# Reading a minibinder interface on a pentapeptide repeat protein

The target is a pentapeptide repeat-containing protein from Fusobacteriota, possibly a single domain of it. The site spans neighboring strands and loops, where polar, charged and hydrophobic side chains sit close together.

Target sequence: MWYMYYEDMIFSKEDFDLLTFENSEFFNCNFKNISFNSSNFSNTSFENCIFDSCHLTSVDLTDSKFVEVKFIKSELISLNFSNINTFVIEIEFEDSYLKYCDFAKLNLTKTKFTSSILKECIFLETNLNKSDFSNTNLLGTTFENCNLENSNFKDAINYRINPLTNSIKGGKFSTSGLVGLLKEFNIKIV

Starting minibinder, 66 residues: MTLEEIKRRLAEMTQSPDLSIEALEEILRAADEMADENPDGQIFTIEEKRKIYSLRQRLNKLEAAQ

This is the structural model for those sequences.
């Protein structure tokens, strides 16, 4: 089995062509200003890593492992997280743009999406207990059959969460955003 | 292109084995523009979003092969 192990490294755009992302391990690595479009992360472990100002479009995440991984100021497009390694998932997103990302059937308890845009993303049968969506824009993002108990939606905008199909007990919602819990009922607000 | 036309083409194109880069770019751009123009969200079902994901993967794969 061929694999690469990288530890305590900072990688930039110039390093991209020298890296192997399939069947590899990254520990305590920082990726800065790299575009990973169509890259293959399959069977690759990221532990204690930061993706800073990176672009990930249509990256293959099959059986990848994310433990203590943070995406900062990054753009993530058309990523299927639903098929990552589920043993331990510790991912955070901050000040990032996510579009068409699928998080179905994952355990994302206490996961932070703070200050991020999540456009047309999917949370289906996702455990989001105590997750943090504060200061997000959730336009077009679907929440269906999710555990959102004790989650934080303070200052989140454009969300649509049906309380009949999602568990929202103990959730924090700003007064200005409460209409997002009622959109499924097609009421008129005056 | 209308939302109904976009949805119909998404369904047809995901079943098609031979698609050009141009056809994929056209439908994906149209879907993105339609989503951007509807600030109240939820114009695509989960299944339709997954079709969009699938077609984008096919486009990127075709572009990588050029």
């Amino acid at each position: 089995m061929w694999y690469m192990y990288y530890e305590d490294m900072i990688f930039s755009k110039e390093d991209f062509d020298l890296l192997t992302f399939e069947n590899s391990e990254f520990f305590n690595c920082n990726f800065k200003n790299i575009s990973f479009n169509s890259s293959n992360f399959s069977n690759t472990s990221f532990e204690n890593c930061i993706f800073d100002s990176c672009h990930l479009t249509s990256v293959d995440l099959t059986d990848s492992k994310f433990v203590e991984v943070k995406f900062i100021k990054s753009e993530l497009i058309s990523l299927n997280f639903s098929n990552i390694n589920t043993f331990v998932i510790e991912i955070e997103f901050e000040d990032s743009y996510l579009k068409y990302c699928d998080f179905a059937k994952l355990n994302l308890t206490k996961t932070k999406f703070t200050s991020s845009i999540l456009k047309e993303c999917i949370f289906l049968e996702t455990n989001l207990n105590k997750s943090d969506f504060s200061n997000t824009n959730l336009l077009g993002t679907t929440f269906e059959n999710c555990n959102l108990e004790n989650s934080n939606f303070k200052d989140a905008i454009n969300y649509r969460i049906n309380p009949l199909t999602n568990s929202i007990k103990g959730g924090k919602f700003s007064t200005s955003g409460l209409v997002g819990l009622l959109k499924e009922f097609n009421i008129k607000i005056v | 292109m209308t939302l109904e036309e976009i949805k119909r083409r998404l369904a047809e194109m995901t079943q098609s084995p031979d698609l050009s880069i141009e056809a994929l770019e056209e439908i994906l751009r149209a879907a993105d523009e339609m989503a951007d123009e509807n600030p109240d969200g939820q114009i695509f079902t989960i299944e339709e979003k997954r079709k969009i994901y699938s077609l984008r993967q096919r486009l990127n794969k075709l572009e990588a092969a050029q």

Nothing here was tested in the laboratory; all structures and changes in binding are a model's predictions. Each design is built from the current lead, initially the starting sequence, and compared with it. Residues belong to the binder unless identified as the target's.

## Helix 3 and its neighbors

Design 1. What happens when helix 3 receives I46M and R56G together, written I46→M/R56→G?

Result: The pair is predicted to diminish binding greatly. I46 lies against target I122, L124 and T142, while R56 contacts target I77 and hydrogen-bonds to target S78. The variant has no reliable pose. Glycine removes a side chain and tends to loosen helices, but either substitution could be responsible.

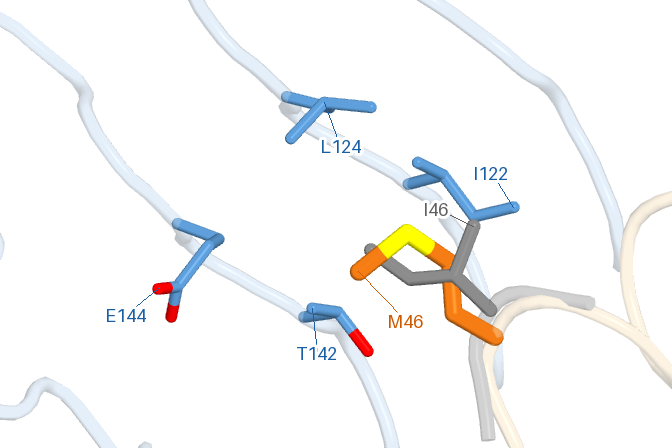
I46→M beside target I122, L124 and T142, with the old side chain gray, the new one orange and target residues blue. Only one of the repeated predictions is pictured each time, with dashes for its possible hydrogen bonds; the text follows the consensus of the predictions, so the two can differ.

Design 2. How does D32→Q/K49→V compare with the start?

Result: A much weaker binder is expected. D32, on helix 2, forms a salt bridge with target K99 and a hydrogen bond with target Y100. K49 pairs with target E120 and hydrogen-bonds to the target's G140 backbone and T142. Valine's side chain can make none of these bonds, though the model cannot place this variant confidently and the two effects are not separated.

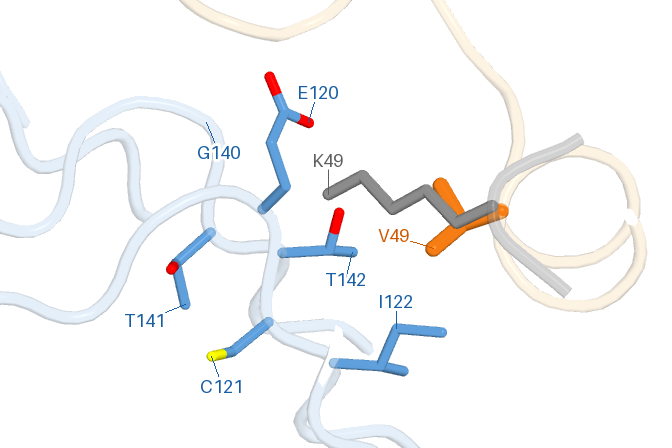
K49→V near target E120, I122, G140 and T142.

Design 3. What does R50→S do on its own?

Result: It is predicted to diminish binding. R50 reaches from helix 3 to form a salt bridge with target D102. No dependable pose emerges, but short, neutral serine presumably cannot replace that pairing.

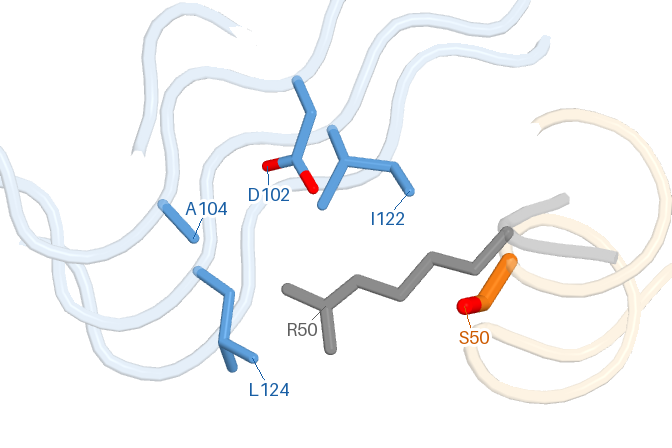
R50→S near target D102, A104, I122 and L124.

Design 4. What follows from Q42→D, in the loop before helix 3?

Result: Predicted binding is essentially unchanged, and the start remains the current lead. Hydrogen bonds to the target's T141 backbone and T142 give way to a salt bridge with target R160, close to the like-charged target E184. The pose shifts, adding R50 packing but costing helix 2 contacts at D32 and A35. Gains and losses appear to cancel.

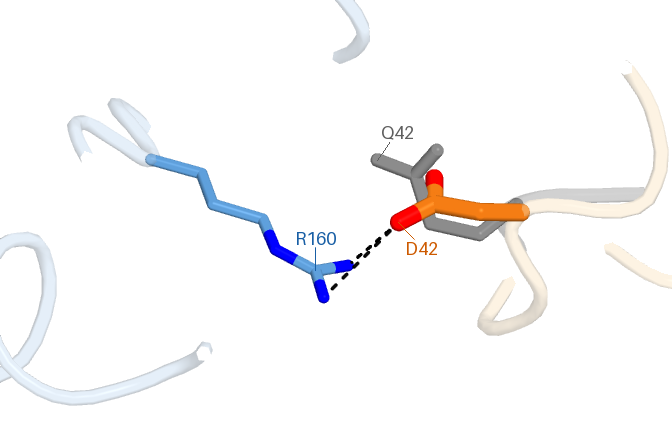
Q42→D beside target R160, with the old binder laid onto the new pose.

Design 5. How does R50→W/R56→K fare?

Result: This design is expected to be a weaker binder. W50 hydrogen-bonds to target D102 and touches target L124, but offers no charge for a salt bridge. K56 rests on target Y100, whereas R56 meets target I77 and S78. New backbone hydrogen bonds made by Y53 and Q57 apparently do not compensate.

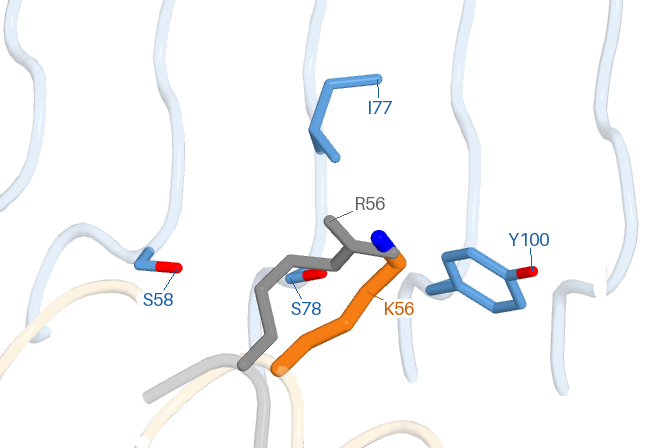
R56→K among target S58, I77, S78 and Y100.

## Along the face of helix 3

Design 6. What is the effect of I46→T/N60→D, toward opposite ends of the helix?

Result: The pair is predicted to boost binding and becomes the current lead. T46 keeps contact with target L124 and T142 and trades target I122 for a hydrogen bond to target E144, plausibly suiting this partly polar patch. D60 engages target S58 just as N60 does. The pose shifts: R50 gains a hydrogen bond to target S82, though it nears the positive target K105, and D32 and A35 lose contacts. Neither substitution can be credited alone.

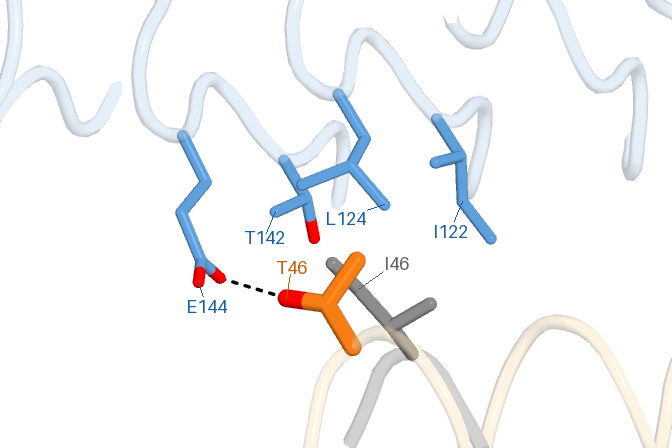
I46→T beside target I122, L124, T142 and E144.

Design 7. What comes of R50→H/Y53→K?

Result: Together they are predicted to diminish binding sharply, leaving no trustworthy pose. In the current lead, R50 bonds to target S82 and D102, while Y53 lies across target Y100, E120 and I122. Histidine is shorter and mostly neutral, so it probably cannot do arginine's job; the lysine's share is unknown.

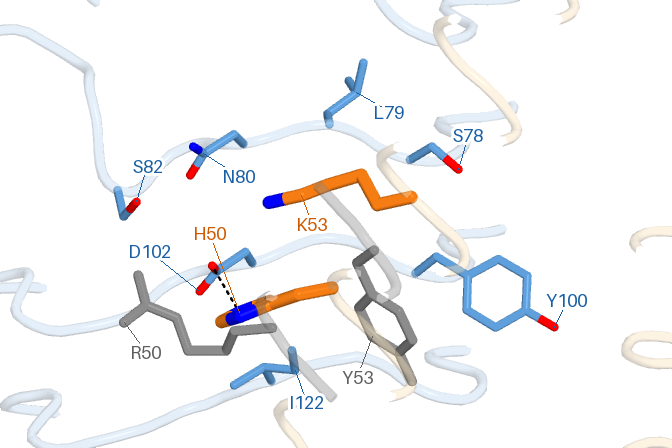
R50→H/Y53→K near target S82, Y100, D102 and I122.

Design 8. How do two aromatic substitutions, Q42→W/R50→F, perform?

Result: The design is expected to be a far weaker binder. Q42 rests against target R160, and how tryptophan would sit there is unclear because the pose is uncertain. Phenylalanine lacks both the charge and the hydrogen-bond donors that R50 offers target D102 and S82, a likely part of the cost.

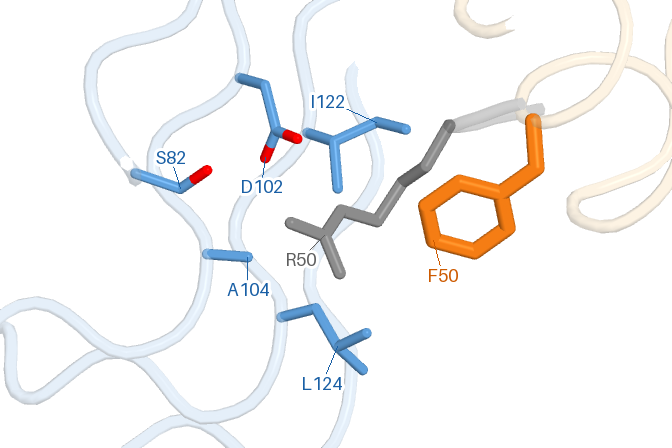
R50→F near target S82, D102, A104 and I122.

Design 9. What does E47→M/K61→H change?

Result: A stronger binder is expected, and both substitutions carry forward. Position 47 only grazes target L124, before and after. K61 forms a salt bridge with the target's D60; H61 instead leans on target S38 and hydrogen-bonds to the backbone of target S58. A compact polar ring may suit these serine-bearing loops, although M47 could also contribute.

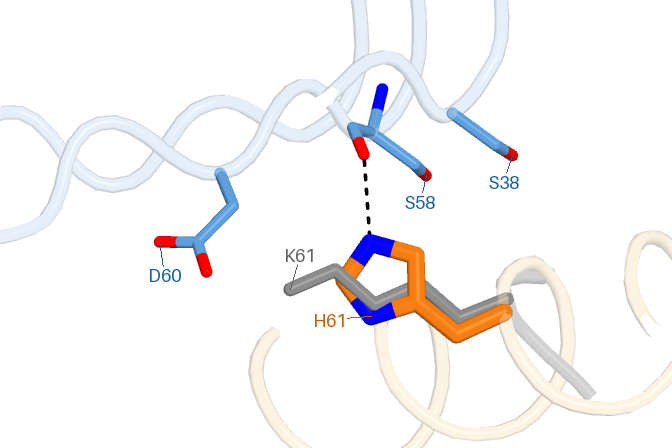
K61→H beside target residues S38, S58 and D60.

Design 10. What happens when Y53→N shrinks a side chain in mid-helix?

Result: The substitution is predicted to boost binding and joins the current lead. N53 still touches target Y100 but gives up tyrosine's contacts with target E120 and I122. Q57 gains packing against target S78 while losing a backbone hydrogen bond to target V59. These contacts do not readily explain the gain.

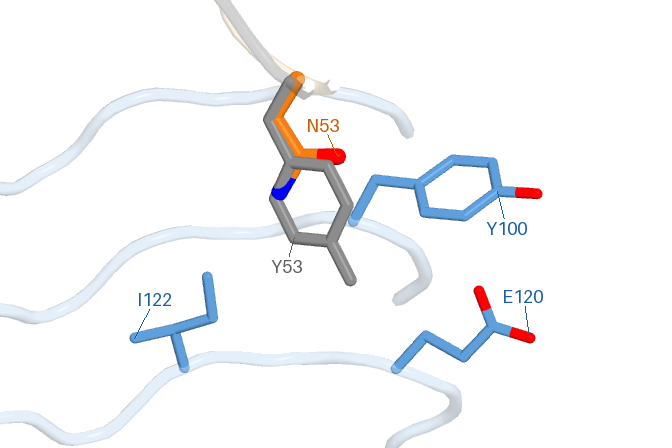
Y53→N beside target Y100, E120 and I122.

## The middle and C-terminal end of helix 3

Design 11. How does R50→K/A64→E compare?

Result: This pair is predicted to diminish binding severely, and its placement is unreliable. Lysine keeps the charge but lacks the branched guanidinium group that may let R50 engage target S82 and D102 at once. A64 only brushes target S38, yet a glutamate there could carry its own cost.

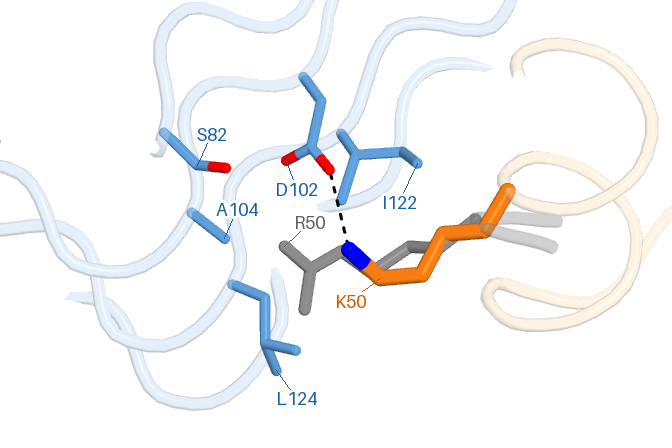
R50→K near target S82, D102 and I122.

Design 12. What follows from D60→L/A64→H?

Result: A weaker binder is expected. L60 stays against target S58 but loses the hydrogen bond. H64 makes fuller contact with target S38, and H61 adds a hydrogen bond to target S58. Position 60 may prefer a polar group beside that serine, though this design does not isolate it.

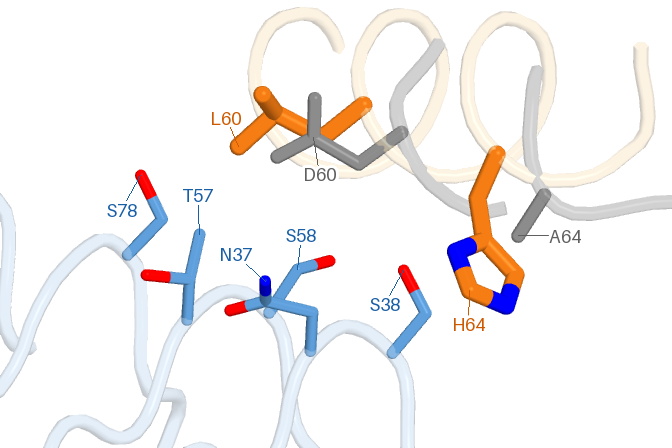
D60→L/A64→H near target N37, S38, T57 and S58.

Design 13. What is the outcome of R50→Y/H61→L?

Result: It is expected to be a much weaker binder. Y50 hydrogen-bonds to target D102 but loses the salt bridge and the bond to target S82. L61 keeps neither of histidine's contacts with target S38 and S58. The pose shifts, with A35, D36 and Q42 gaining contacts as T46 and N53 lose them. Both substitutions remove polar interactions, so both may contribute.

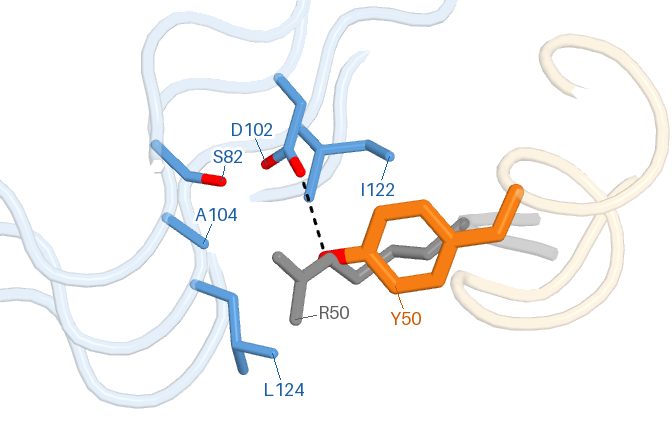
R50→Y beside target S82, D102 and I122.

Design 14. What does R50→V do alone?

Result: Valine is predicted to diminish binding greatly. It retains packing against target I122 but has no bonds to target S82 or D102, and H61 slips off target S38. With serine in design 3, this suggests that position 50 depends on arginine's reach and polar tip.

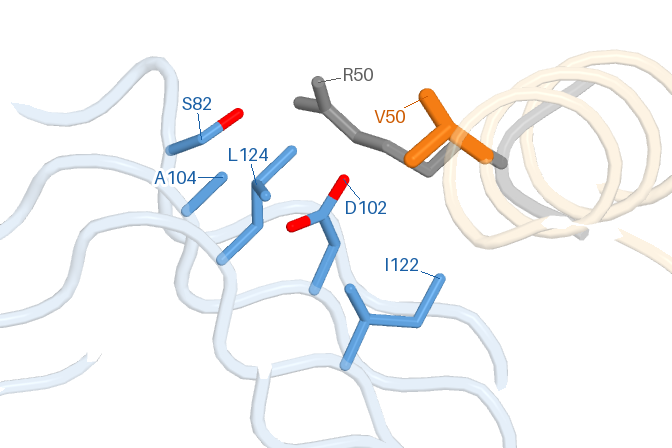
R50→V beside target S82, D102 and I122.

## Facing the target loop from S78 to N80

Design 15. How does Q57→E, which changes charge but hardly shape, fare?

Result: The substitution is predicted to diminish binding. Q57 hydrogen-bonds to the backbone of target S78, whereas E57 merely skims that loop, and N53 loses contact with target Y100. Glutamine's amide can donate a hydrogen bond and a carboxylate cannot, which probably explains the difference.

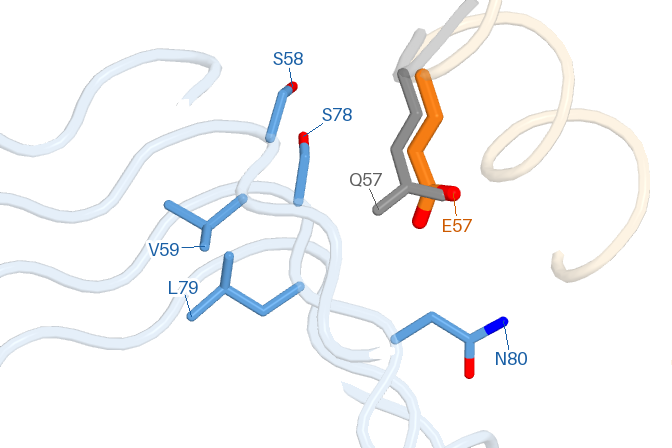
Q57→E near target S58, S78, L79 and N80.

Design 16. What happens with N53→R/L62→K?

Result: This design is expected to be a stronger binder and becomes the current lead. Where N53 touches target Y100, R53 extends along target S78, L79 and N80 and forms a salt bridge with target D102. On helix 2, L28, D32 and A35 gain contacts with target Y100, K99 and L139, respectively, while Q42 and T46 lose some packing. Position 62 has no lasting contact either way. Arginine's length and charge offer a plausible explanation, but the substitutions are not tested apart.

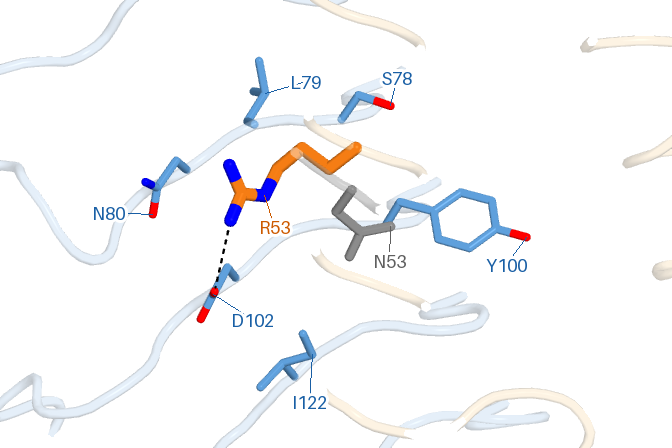
N53→R beside target S78, L79, N80, Y100 and D102.

Design 17. What is the effect of I52→L/Q57→S?

Result: The pair is predicted to diminish binding substantially and is set aside. L52 loses isoleucine's contact with target Y100, and S57 seems too short to keep the backbone hydrogen bond to target S78. Contacts made by L28, A35 and D40 also disappear. Side-chain branching, reach or both may matter.

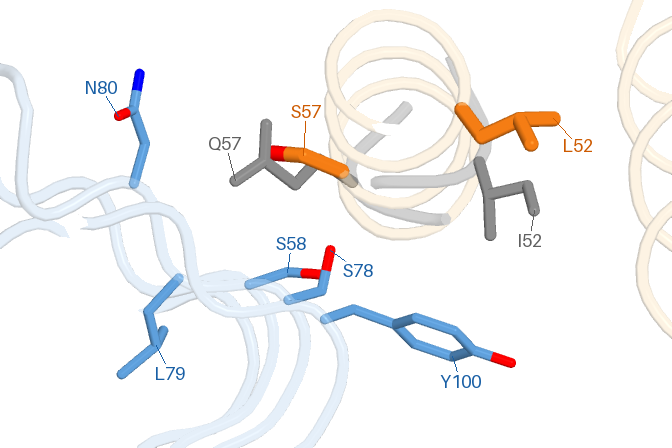
I52→L/Q57→S near target S58, S78 and Y100.

## The interface as a whole

Design 16 is the best overall and is expected to be a far stronger binder than the start. Its net substitutions are I46→T/E47→M/Y53→R/N60→D/K61→H/L62→K.

Final sequence: MTLEEIKRRLAEMTQSPDLSIEALEEILRAADEMADENPDGQIFTTMEKRKIRSLRQRLDHKEAAQ

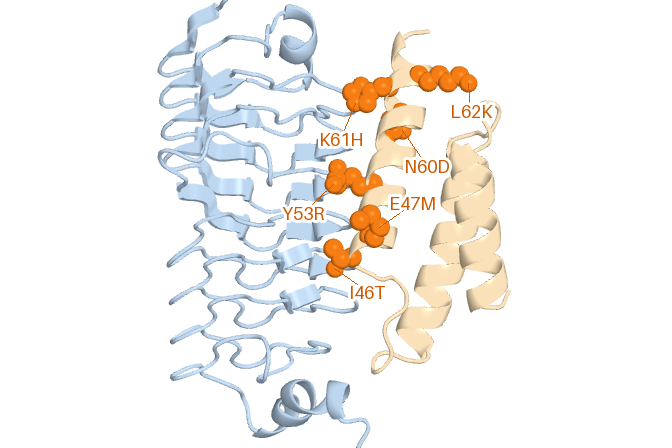
The final complex, with the target pale blue, the binder pale orange and side chains that differ from the start as orange spheres.

The predictions favor a helix that presents long, positive side chains to the target's acidic residues: K49 to target E120, and R50 and R53 to target D102. Arginine at 50 has the firmest support, since every design replacing it falls behind, including both single substitutions. Position 53 is more adaptable, with asparagine preferred to tyrosine and arginine present in the best design.

Around this center, the favored design packs L28, F44 and I52 against target Y100, sets a small T46 by target I122, and pairs acidic D32 and D40 with target K99 and K183. Toward the target's serine-bearing loops, the predictions favor hydrogen-bonding side chains: glutamine at 57 and, on evidence from paired substitutions, aspartate at 60 and histidine at 61.

They argue against replacing R50 or putting glutamate at 57. Less certainly, they disfavor valine at 49, shortening R56 or Q57, and leucine at 52, 60 or 61.